# Shaping a nanobody against a MazG-like protein

The target is a bacterial protein containing a MazG-like NTP pyrophosphohydrolase domain. Its site is a helical surface that mixes nonpolar and aromatic side chains with many acidic ones.

Target sequence: MGNLDKIAMTEDHVPSRTPEPTPSAEITISDFQRLIRNMYHEKDVARGIEGTFMWLVAEIGELAEALRNGTREQRAEEFADVIAWLTTIANVAEVDLTEALRHKYGQGCPGCGKFVCVCPDSGKP

Starting nanobody: QVQLVESGGGVVQPGRSLRLSCAASGFIFSLSLMGWYRQAPGKQRELVASIALDSRYPNYADSVKGRFTISRDNSKNTMYLQMNSLKPEDTAVYYCAKIKPSFPGSRPSYWGQGTQVTVSS

Computed backbone of the complex, before any changes:
Amino acid sequence: MGNLDKIAMTEDHVPSRTPEPTPSAEITISDFQRLIRNMYHEKDVARGIEGTFMWLVAEIGELAEALRNGTREQRAEEFADVIAWLTTIANVAEVDLTEALRHKYGQGCPGCGKFVCVCPDSGKP
Amino acid sequence: QVQLVESGGGVVQPGRSLRLSCAASGFIFSLSLMGWYRQAPGKQRELVASIALDSRYPNYADSVKGRFTISRDNSKNTMYLQMNSLKPEDTAVYYCAKIKPSFPGSRPSYWGQGTQVTVSS
Repeated sequence: MGNLDKIAMTEDHVPSRTPEPTPSAEITISDFQRLIRNMYHEKDVARGIEGTFMWLVAEIGELAEALRNGTREQRAEEFADVIAWLTTIANVAEVDLTEALRHKYGQGCPGCGKFVCVCPDSGKP
Repeated sequence: QVQLVESGGGVVQPGRSLRLSCAASGFIFSLSLMGWYRQAPGKQRELVASIALDSRYPNYADSVKGRFTISRDNSKNTMYLQMNSLKPEDTAVYYCAKIKPSFPGSRPSYWGQGTQVTVSS
């Protein structure tokens, strides 16, 4: 355990959650956003958006290295951590991720309105 | 293969300055958190300073704030520690570290070999 993990080793109890062995236990974006908020809210607010963004970018770097040379498990861990940092930023910025996604994508492609995109290819990179 | 090579240590009188360098290779330096740690005789290794992907977000131990400056040059894959107003209690082996974010925090993942800094009159 490195010194920089000392704040992360404060594991809050997740109230009301009990382990349940279900075949399709799902975690929604809303559930995860609430989970992260309950665990780390004060620390996340103190760090601020710009500070947290730099951690997200560093985690994207770890993901890039894992995609290049990592195992399936290492890649999965980095994807999870990238999402966790992004979710932390959303909490500090007071953005409801589920609502933001529903608003932008809930009626299909933002450009053409279709659930299978029919936008022209002109401008694709 | 991750490699971190420190340089710039030495013996100096109190009140003088030293500049440490850490040459890095084997990873995407420009996307990595980096830090300087130190270990005095009989003590545990402690964080001295850390720096995010650019120079705008340094973090310092209270004992060195105002005297030490961490910086990085991503074009040269090099991190620096400018140490001013050195005191005998700064005597330690100084280590460069690559810091791995691991939500909700981070930990050092790779270490250099260390460079000795001795401050004595």

All structures and changes in binding described here are computed rather than measured. Residues are numbered sequentially along each chain, not by an antibody scheme. Each round mutates the current lead, the best nanobody so far, whose binding loops are CDR1, CDR2 and CDR3.

## CDR2 and CDR3 along the helices

Q: Binder Leu53 rests on target Met54, Val57 and Ala58, while binder Tyr57 touches target Met54 and hydrogen-bonds to Glu50. In CDR3, Pro101 meets target Trp55, Ala58, Glu59 and Glu62. What do L53P, Y57F and P101A do?

A: Predicted binding is stronger, and this becomes the current lead. Pro53 keeps target Val57 and Ala58, and Phe57 loses the hydrogen bond but adds target Gly51. Backbone hydrogen bonds now link Ala101 to target Glu62, and binder Ser102 to target Glu59 and Trp85. Replacing proline frees a backbone NH, which may help, although no mutation is tested alone.

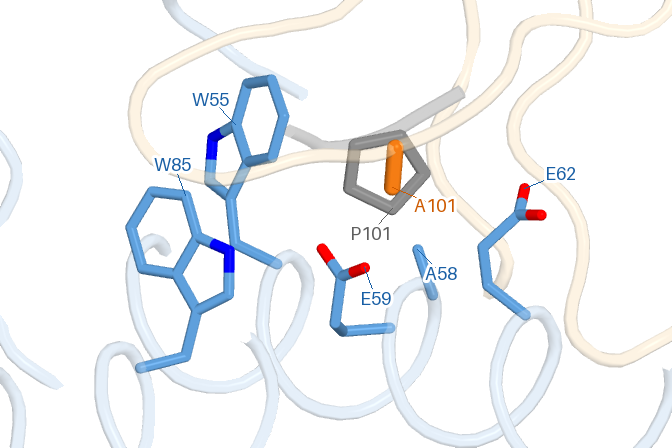
P101A near target Trp55, Glu59 and Glu62, with the old side chain gray, the new one orange and target residues blue. In every panel, a dashed line is a polar contact in that particular model; some don't hold up in repeat predictions, and the text doesn't count them.

Q: Binder Arg56 forms a salt bridge with target Glu50, Pro104 lies against target Tyr40, and Gly105 grazes target Trp55. How do R56D, P104L and G105F fare?

A: Predicted affinity increases, and all three carry forward. Leu104 stays on target Tyr40, while Asp56 and Phe105 find no lasting partner. Binder Ala101 gains target Trp55, but the salt bridge goes, as does binder Ser102's bond to target Trp85. These contacts do not readily explain the gain.

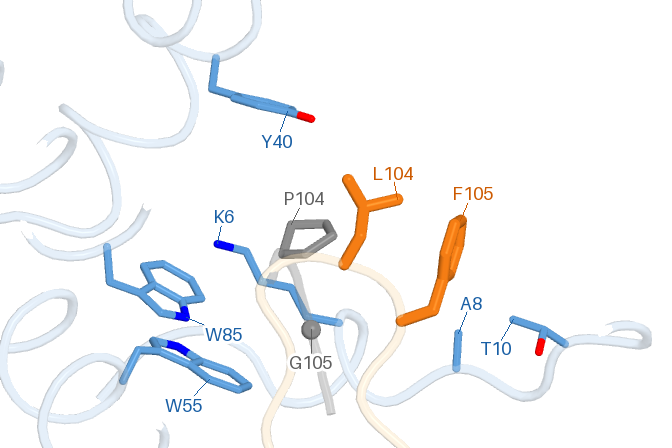
P104L and G105F with target Tyr40, Trp55 and Trp85.

Q: In CDR3, Ala101 touches target Trp55 and Ala58 and bonds to Glu62, Leu104 meets target Tyr40, and Arg107 has no regular partner. What follows A101Y, L104F and R107Y?

A: Predicted binding is far weaker, and the nanobody cannot be placed reliably. Tyrosine may be too large for the space at 101, but the cause is unresolved.

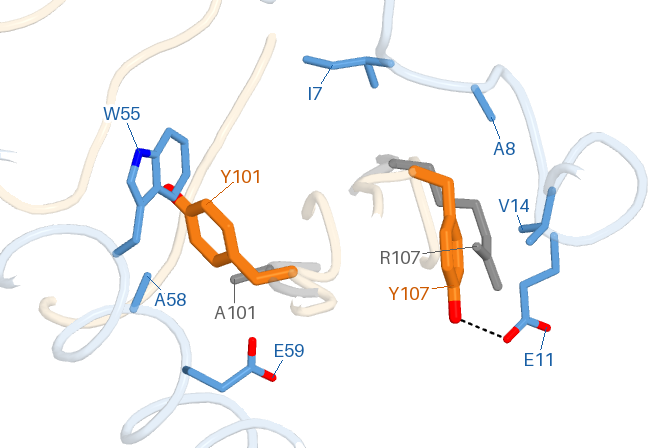
A101Y and R107Y with target Trp55, Ala58 and Glu59.

Q: Ser106 in CDR3 sits against target Trp55. What does S106W do alone?

A: Predicted affinity decreases sharply. Trp106 still touches target Trp55, but binder Ala101 loses that contact, while binder Lys100 gains a salt bridge to target Glu62. The bulky ring probably disturbs how the loop settles.

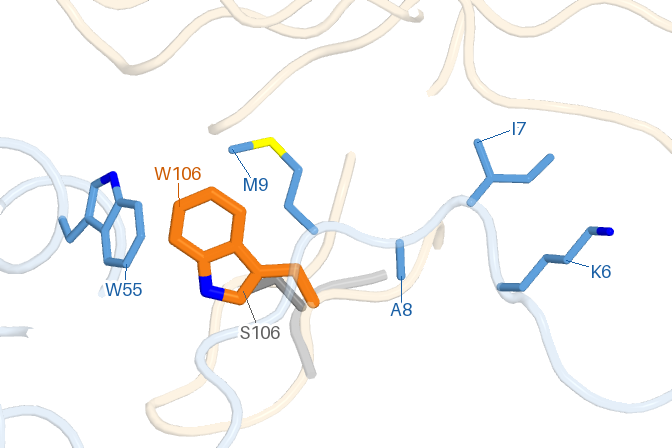
S106W beside target Ile7, Met9 and Trp55.

Q: Binder Leu33 contacts target Trp55, and Lys98 pairs with target Glu62 and Glu65. Binder Phe103 nestles among target Ile36, Tyr40, Asp81, Ala84 and Trp85. What comes of L33V, K98Y and F103D?

A: The result is much weaker predicted binding, with no trustworthy arrangement of the complex. Plausible causes include removing a positive charge from an acidic patch and putting a negative one into a largely nonpolar pocket beside target Asp81.

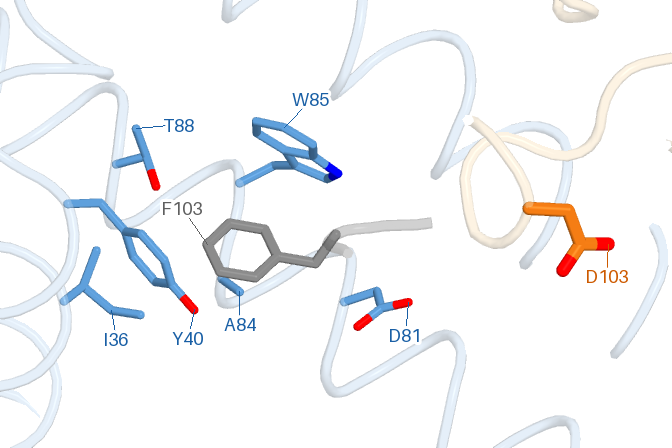
F103D, laid onto the earlier design's pose, among target Tyr40, Asp81 and Trp85.

Q: Binder Phe57 lies on target Glu50 and Met54, Ala101 meets target Trp55, Ala58 and Glu62, and Phe105 has no stable contact. What if F57Y, A101P and F105G restore the starting residues?

A: Predicted affinity decreases. Tyr57 keeps the same partners, and Gly105 skims target Trp55. Pro101 packs broadly but cannot donate the backbone hydrogen bond to target Glu62, which may contribute to the loss.

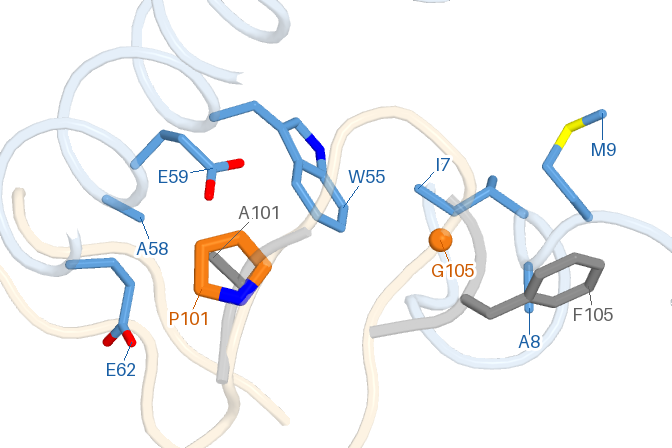
A101P and G105 from F105G near target Trp55, Ala58 and Glu62.

## Around target Trp55 and the acidic patch

Q: Binder Ser32 brushes target Glu65, Ser50 lacks a steady partner, and Ser106 rests on target Trp55. How does the design respond to S32N, S50T and S106L?

A: Predicted binding becomes far weaker, leaving no dependable structure to inspect. Extra bulk at 106 would echo the tryptophan round, though either other mutation could be responsible.

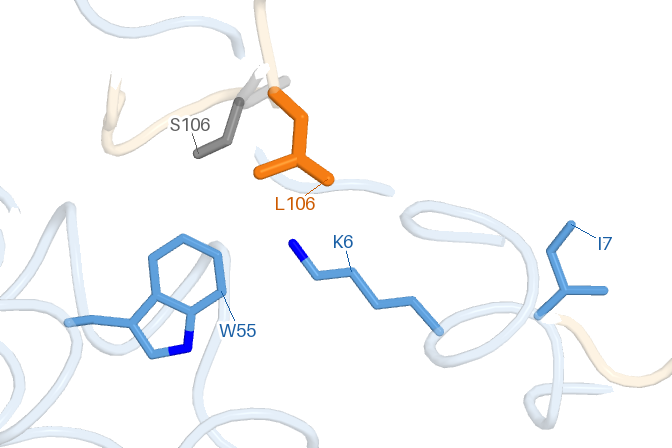
S106L with target Lys6, Ile7 and Trp55.

Q: Ala52 in CDR2 touches target Met54. What is the effect of A52L?

A: Predicted affinity increases, making this the current lead. Leu52 reaches target Trp55 as well as Met54, and binder Phe57 regains target Gly51. Here the credit belongs to a single mutation, probably because leucine covers nonpolar surface that alanine is too short to reach.

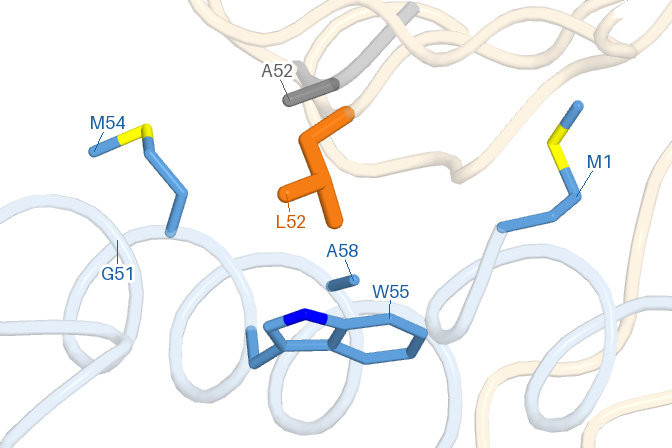
A52L beside target Gly51, Met54 and Trp55.

Q: Binder Lys100 lies along target Glu62 and forms a salt bridge with Glu78. Binder Ala101 bonds to target Glu62, and Phe105 remains unengaged. What do K100R, A101P and F105G bring?

A: They give weaker predicted binding. Arg100 adds a salt bridge to target Glu77, but Pro101 lacks the backbone bond, and binder Phe103 loses hold of target Asp81. A101P and F105G have now shared two setbacks, suggesting that at least one is costly.

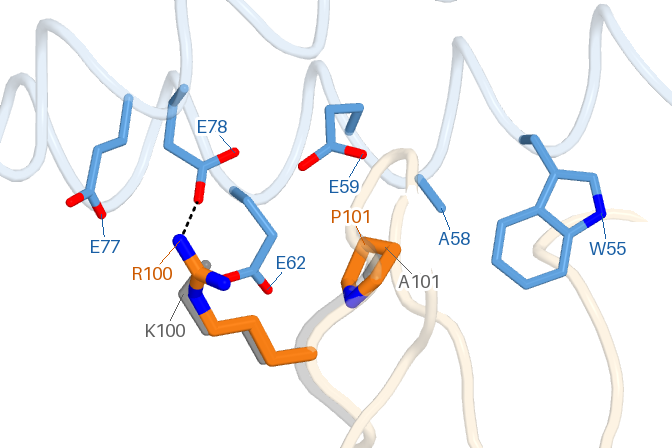
A101P and K100R with target Glu62, Glu77 and Glu78.

Q: Binder Leu33 and Leu52 both touch target Trp55, the latter also meeting target Met54, while binder Asn59 has no persistent contact. What happens with L33N, L52Y and N59P?

A: Predicted affinity decreases greatly, and the nanobody shifts position. Tyr52 keeps leucine's partners, but Asn33 only grazes target Trp55 and Ala58, and binder Phe57 leaves target Glu50, Gly51 and Met54. A polar residue at 33 may suit this patch poorly, and the larger ring or the proline may displace CDR2.

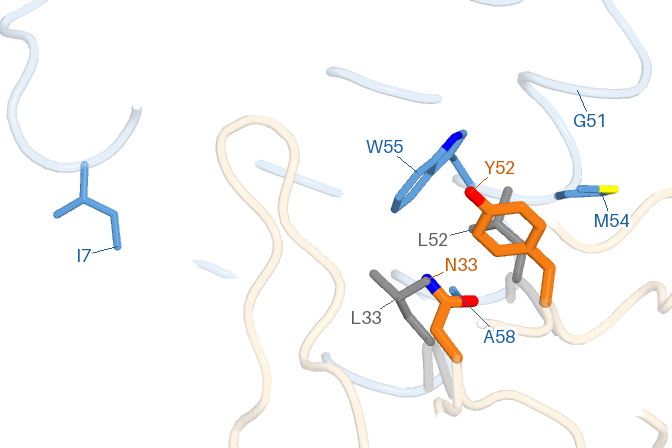
L52Y and L33N near target Met54, Trp55 and Ala58.

## The pocket by target Trp85 and the CDR3 flank

Q: Binder Pro53 sits on target Val57 and Ala58, Phe103 occupies the pocket by target Trp85, and Arg107 makes no lasting contact. Where do P53A, F103M and R107H take the design?

A: Predicted binding is much weaker. Ala53 makes only glancing contact, and His107 finds no partner. Met103 keeps target Tyr40, Ala84 and Trp85 but loses Ile36 and Asp81. Thinner packing in both loops is the likely reason.

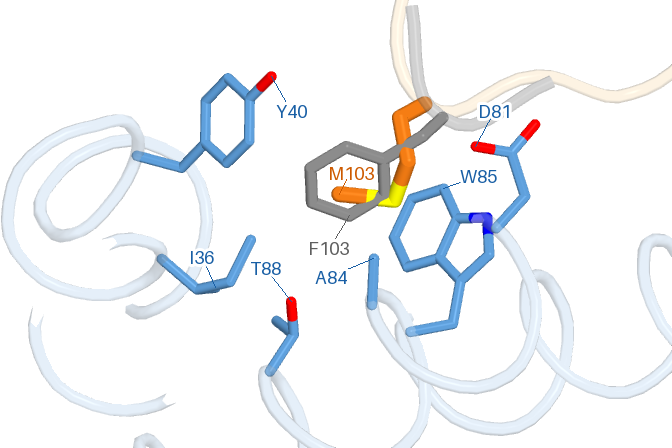
F103M among target Ile36, Tyr40, Asp81 and Trp85.

Q: In the current lead, Ser106 only brushes target Trp55, and binder Asn59 and Pro108 have no steady partners. What results from N59Y, S106Y and P108L?

A: Predicted affinity decreases. Tyr59 reaches target Met1, but Tyr106 and Leu108 engage nothing consistently, and binder Phe103 loses its backbone bond to target Asp81. The larger residues may alter the shape of CDR3.

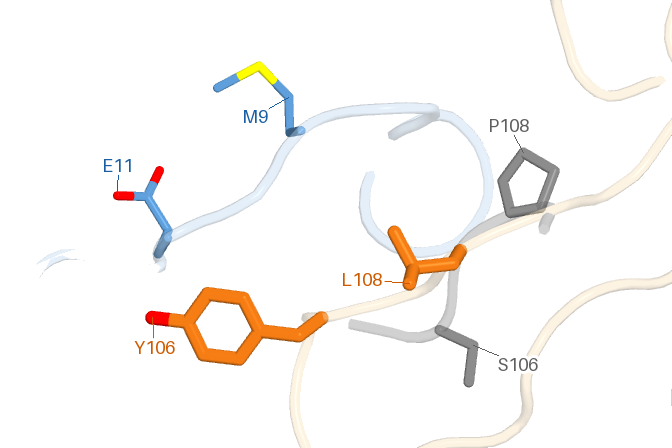
S106Y and P108L near target Met9 and Glu11, with the old binder laid onto the new pose.

Q: Binder Phe103 contacts target Ile36, Tyr40, Asp81, Ala84 and Trp85. What does F103R do by itself?

A: It makes predicted binding weaker. Arg103 gains a salt bridge to target Asp44 and a hydrogen bond to Thr88, but loses Ile36 and Asp81 and approaches the target's positive Arg47. Binder Leu104 also leaves target Tyr40. The new polar contacts apparently cannot repay the lost packing and the charge repulsion.

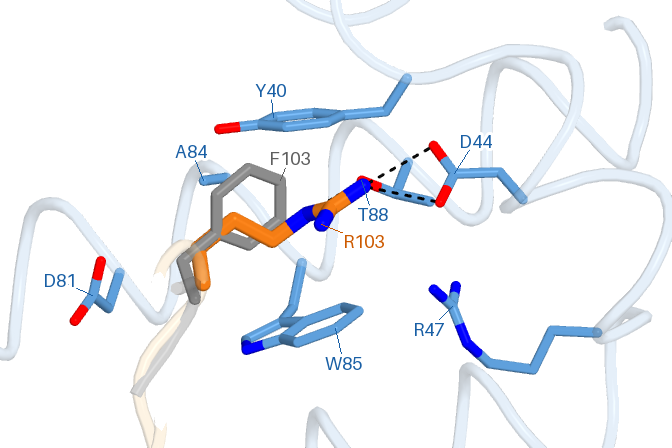
F103R with target Asp44, Arg47, Trp85 and Thr88.

Q: Binder Ser106 lies at the edge of target Trp55. How does S106A compare?

A: Predicted affinity is essentially unchanged, so serine stays. Ala106 rests against target Trp55, while binder Phe103 loses its backbone bond to target Asp81. The serine hydroxyl seems dispensable.

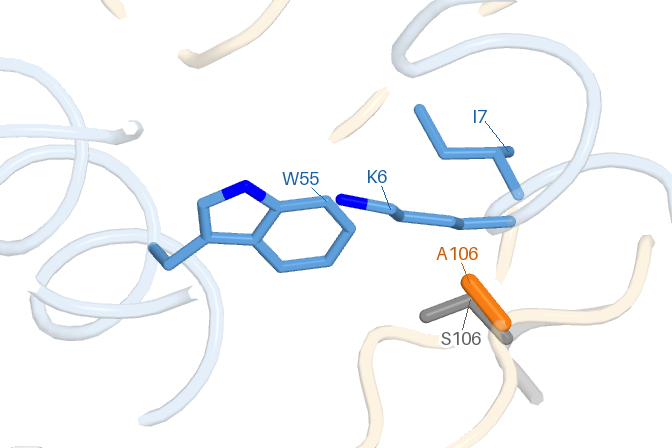
S106A beside target Lys6, Ile7 and Trp55.

Q: With Leu52 now in the binder and Ser106 lightly touching target Trp55, what does S106W do?

A: Predicted binding is again weaker. Trp106 packs against target Trp55 with no other contact changing, so the contacts do not explain the loss. Comparison with alanine suggests that this position prefers a small residue.

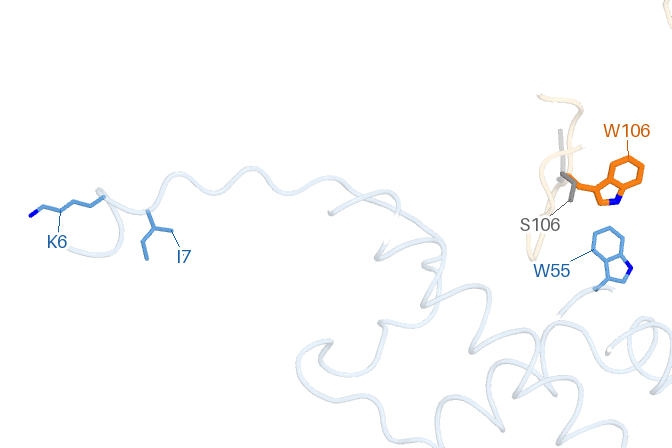
S106W near target Lys6, Ile7 and Trp55.

Q: Arg107 in CDR3 holds no stable contact with the target. What follows R107M?

A: Predicted binding stays about the same, and the mutation is not kept. Met107 is equally unengaged, although binder Leu104 loses target Tyr40. The charge at 107 appears to matter little.

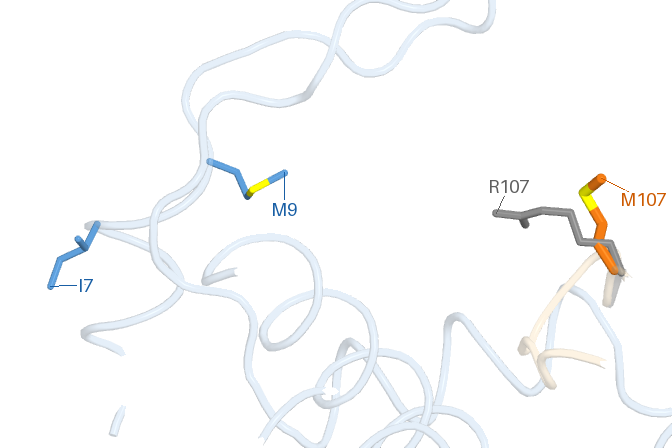
R107M with target Ile7 and Met9.

Q: Binder Phe27 skims target Glu65, Ala101 meets target Trp55, Ala58 and Glu62, and Ser106 grazes target Trp55. What do F27D, A101G and S106D produce?

A: Predicted affinity decreases steeply, and no reliable placement emerges. The acidic target may repel the added aspartates, and glycine may loosen the loop while removing alanine's packing.

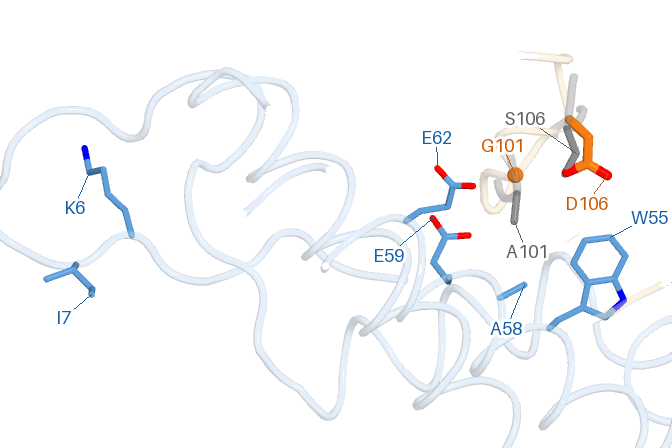
A101G and S106D with target Trp55, Glu59 and Glu62.

Q: Binder Leu52 covers target Met54 and Trp55, Ser102 hydrogen-bonds to target Glu59 and Asp81, and Phe103 sits in the pocket. How do L52W, S102L and F103W fare?

A: Predicted binding is far weaker, with the complex too uncertain to read. Leucine cannot make serine's side-chain hydrogen bond, and the tryptophans may overfill their sites, but these effects cannot be separated.

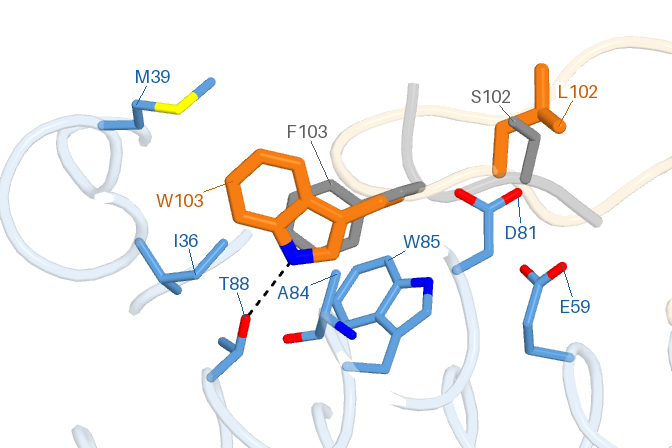
F103W and S102L among target Glu59, Asp81 and Trp85.

## The whole interface

The best design is the one produced by the A52L round, which also carries L53P, R56D, Y57F, P101A, P104L and G105F. Its predicted binding is far stronger than the starting nanobody's, and its interface is modelled with moderate confidence.

Final nanobody: QVQLVESGGGVVQPGRSLRLSCAASGFIFSLSLMGWYRQAPGKQRELVASILPDSDFPNYADSVKGRFTISRDNSKNTMYLQMNSLKPEDTAVYYCAKIKASFLFSRPSYWGQGTQVTVSS

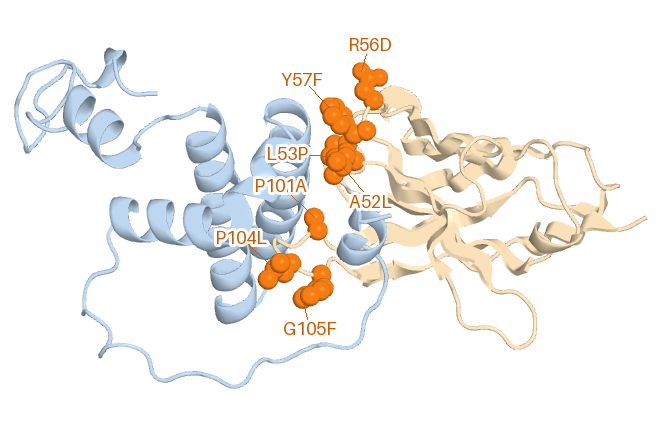
The final complex, with the target pale blue, the binder pale orange and side chains that differ from the start as orange spheres.

The predictions favor a binder that covers the target's Met54, Trp55, Val57 and Ala58 with nonpolar side chains. Leucine at binder position 52 has the clearest support, accompanied by Leu33, Pro53 and Phe57. For the pocket lined by target Ile36, Tyr40, Ala84 and Trp85, they prefer phenylalanine at 103, with binder Leu104 alongside.

Against the acidic patch, the favored design keeps Lys98 and Lys100 for salt bridges, and small residues, Ala101 and Ser102, whose backbones can donate hydrogen bonds. The predictions argue directly against tryptophan at 106, where serine or alanine suffices, and against arginine at 103. Less certainly, since these came with other mutations, they discourage proline, glycine or tyrosine at 101, large aromatic rings at 52, and new negative charges in CDR3.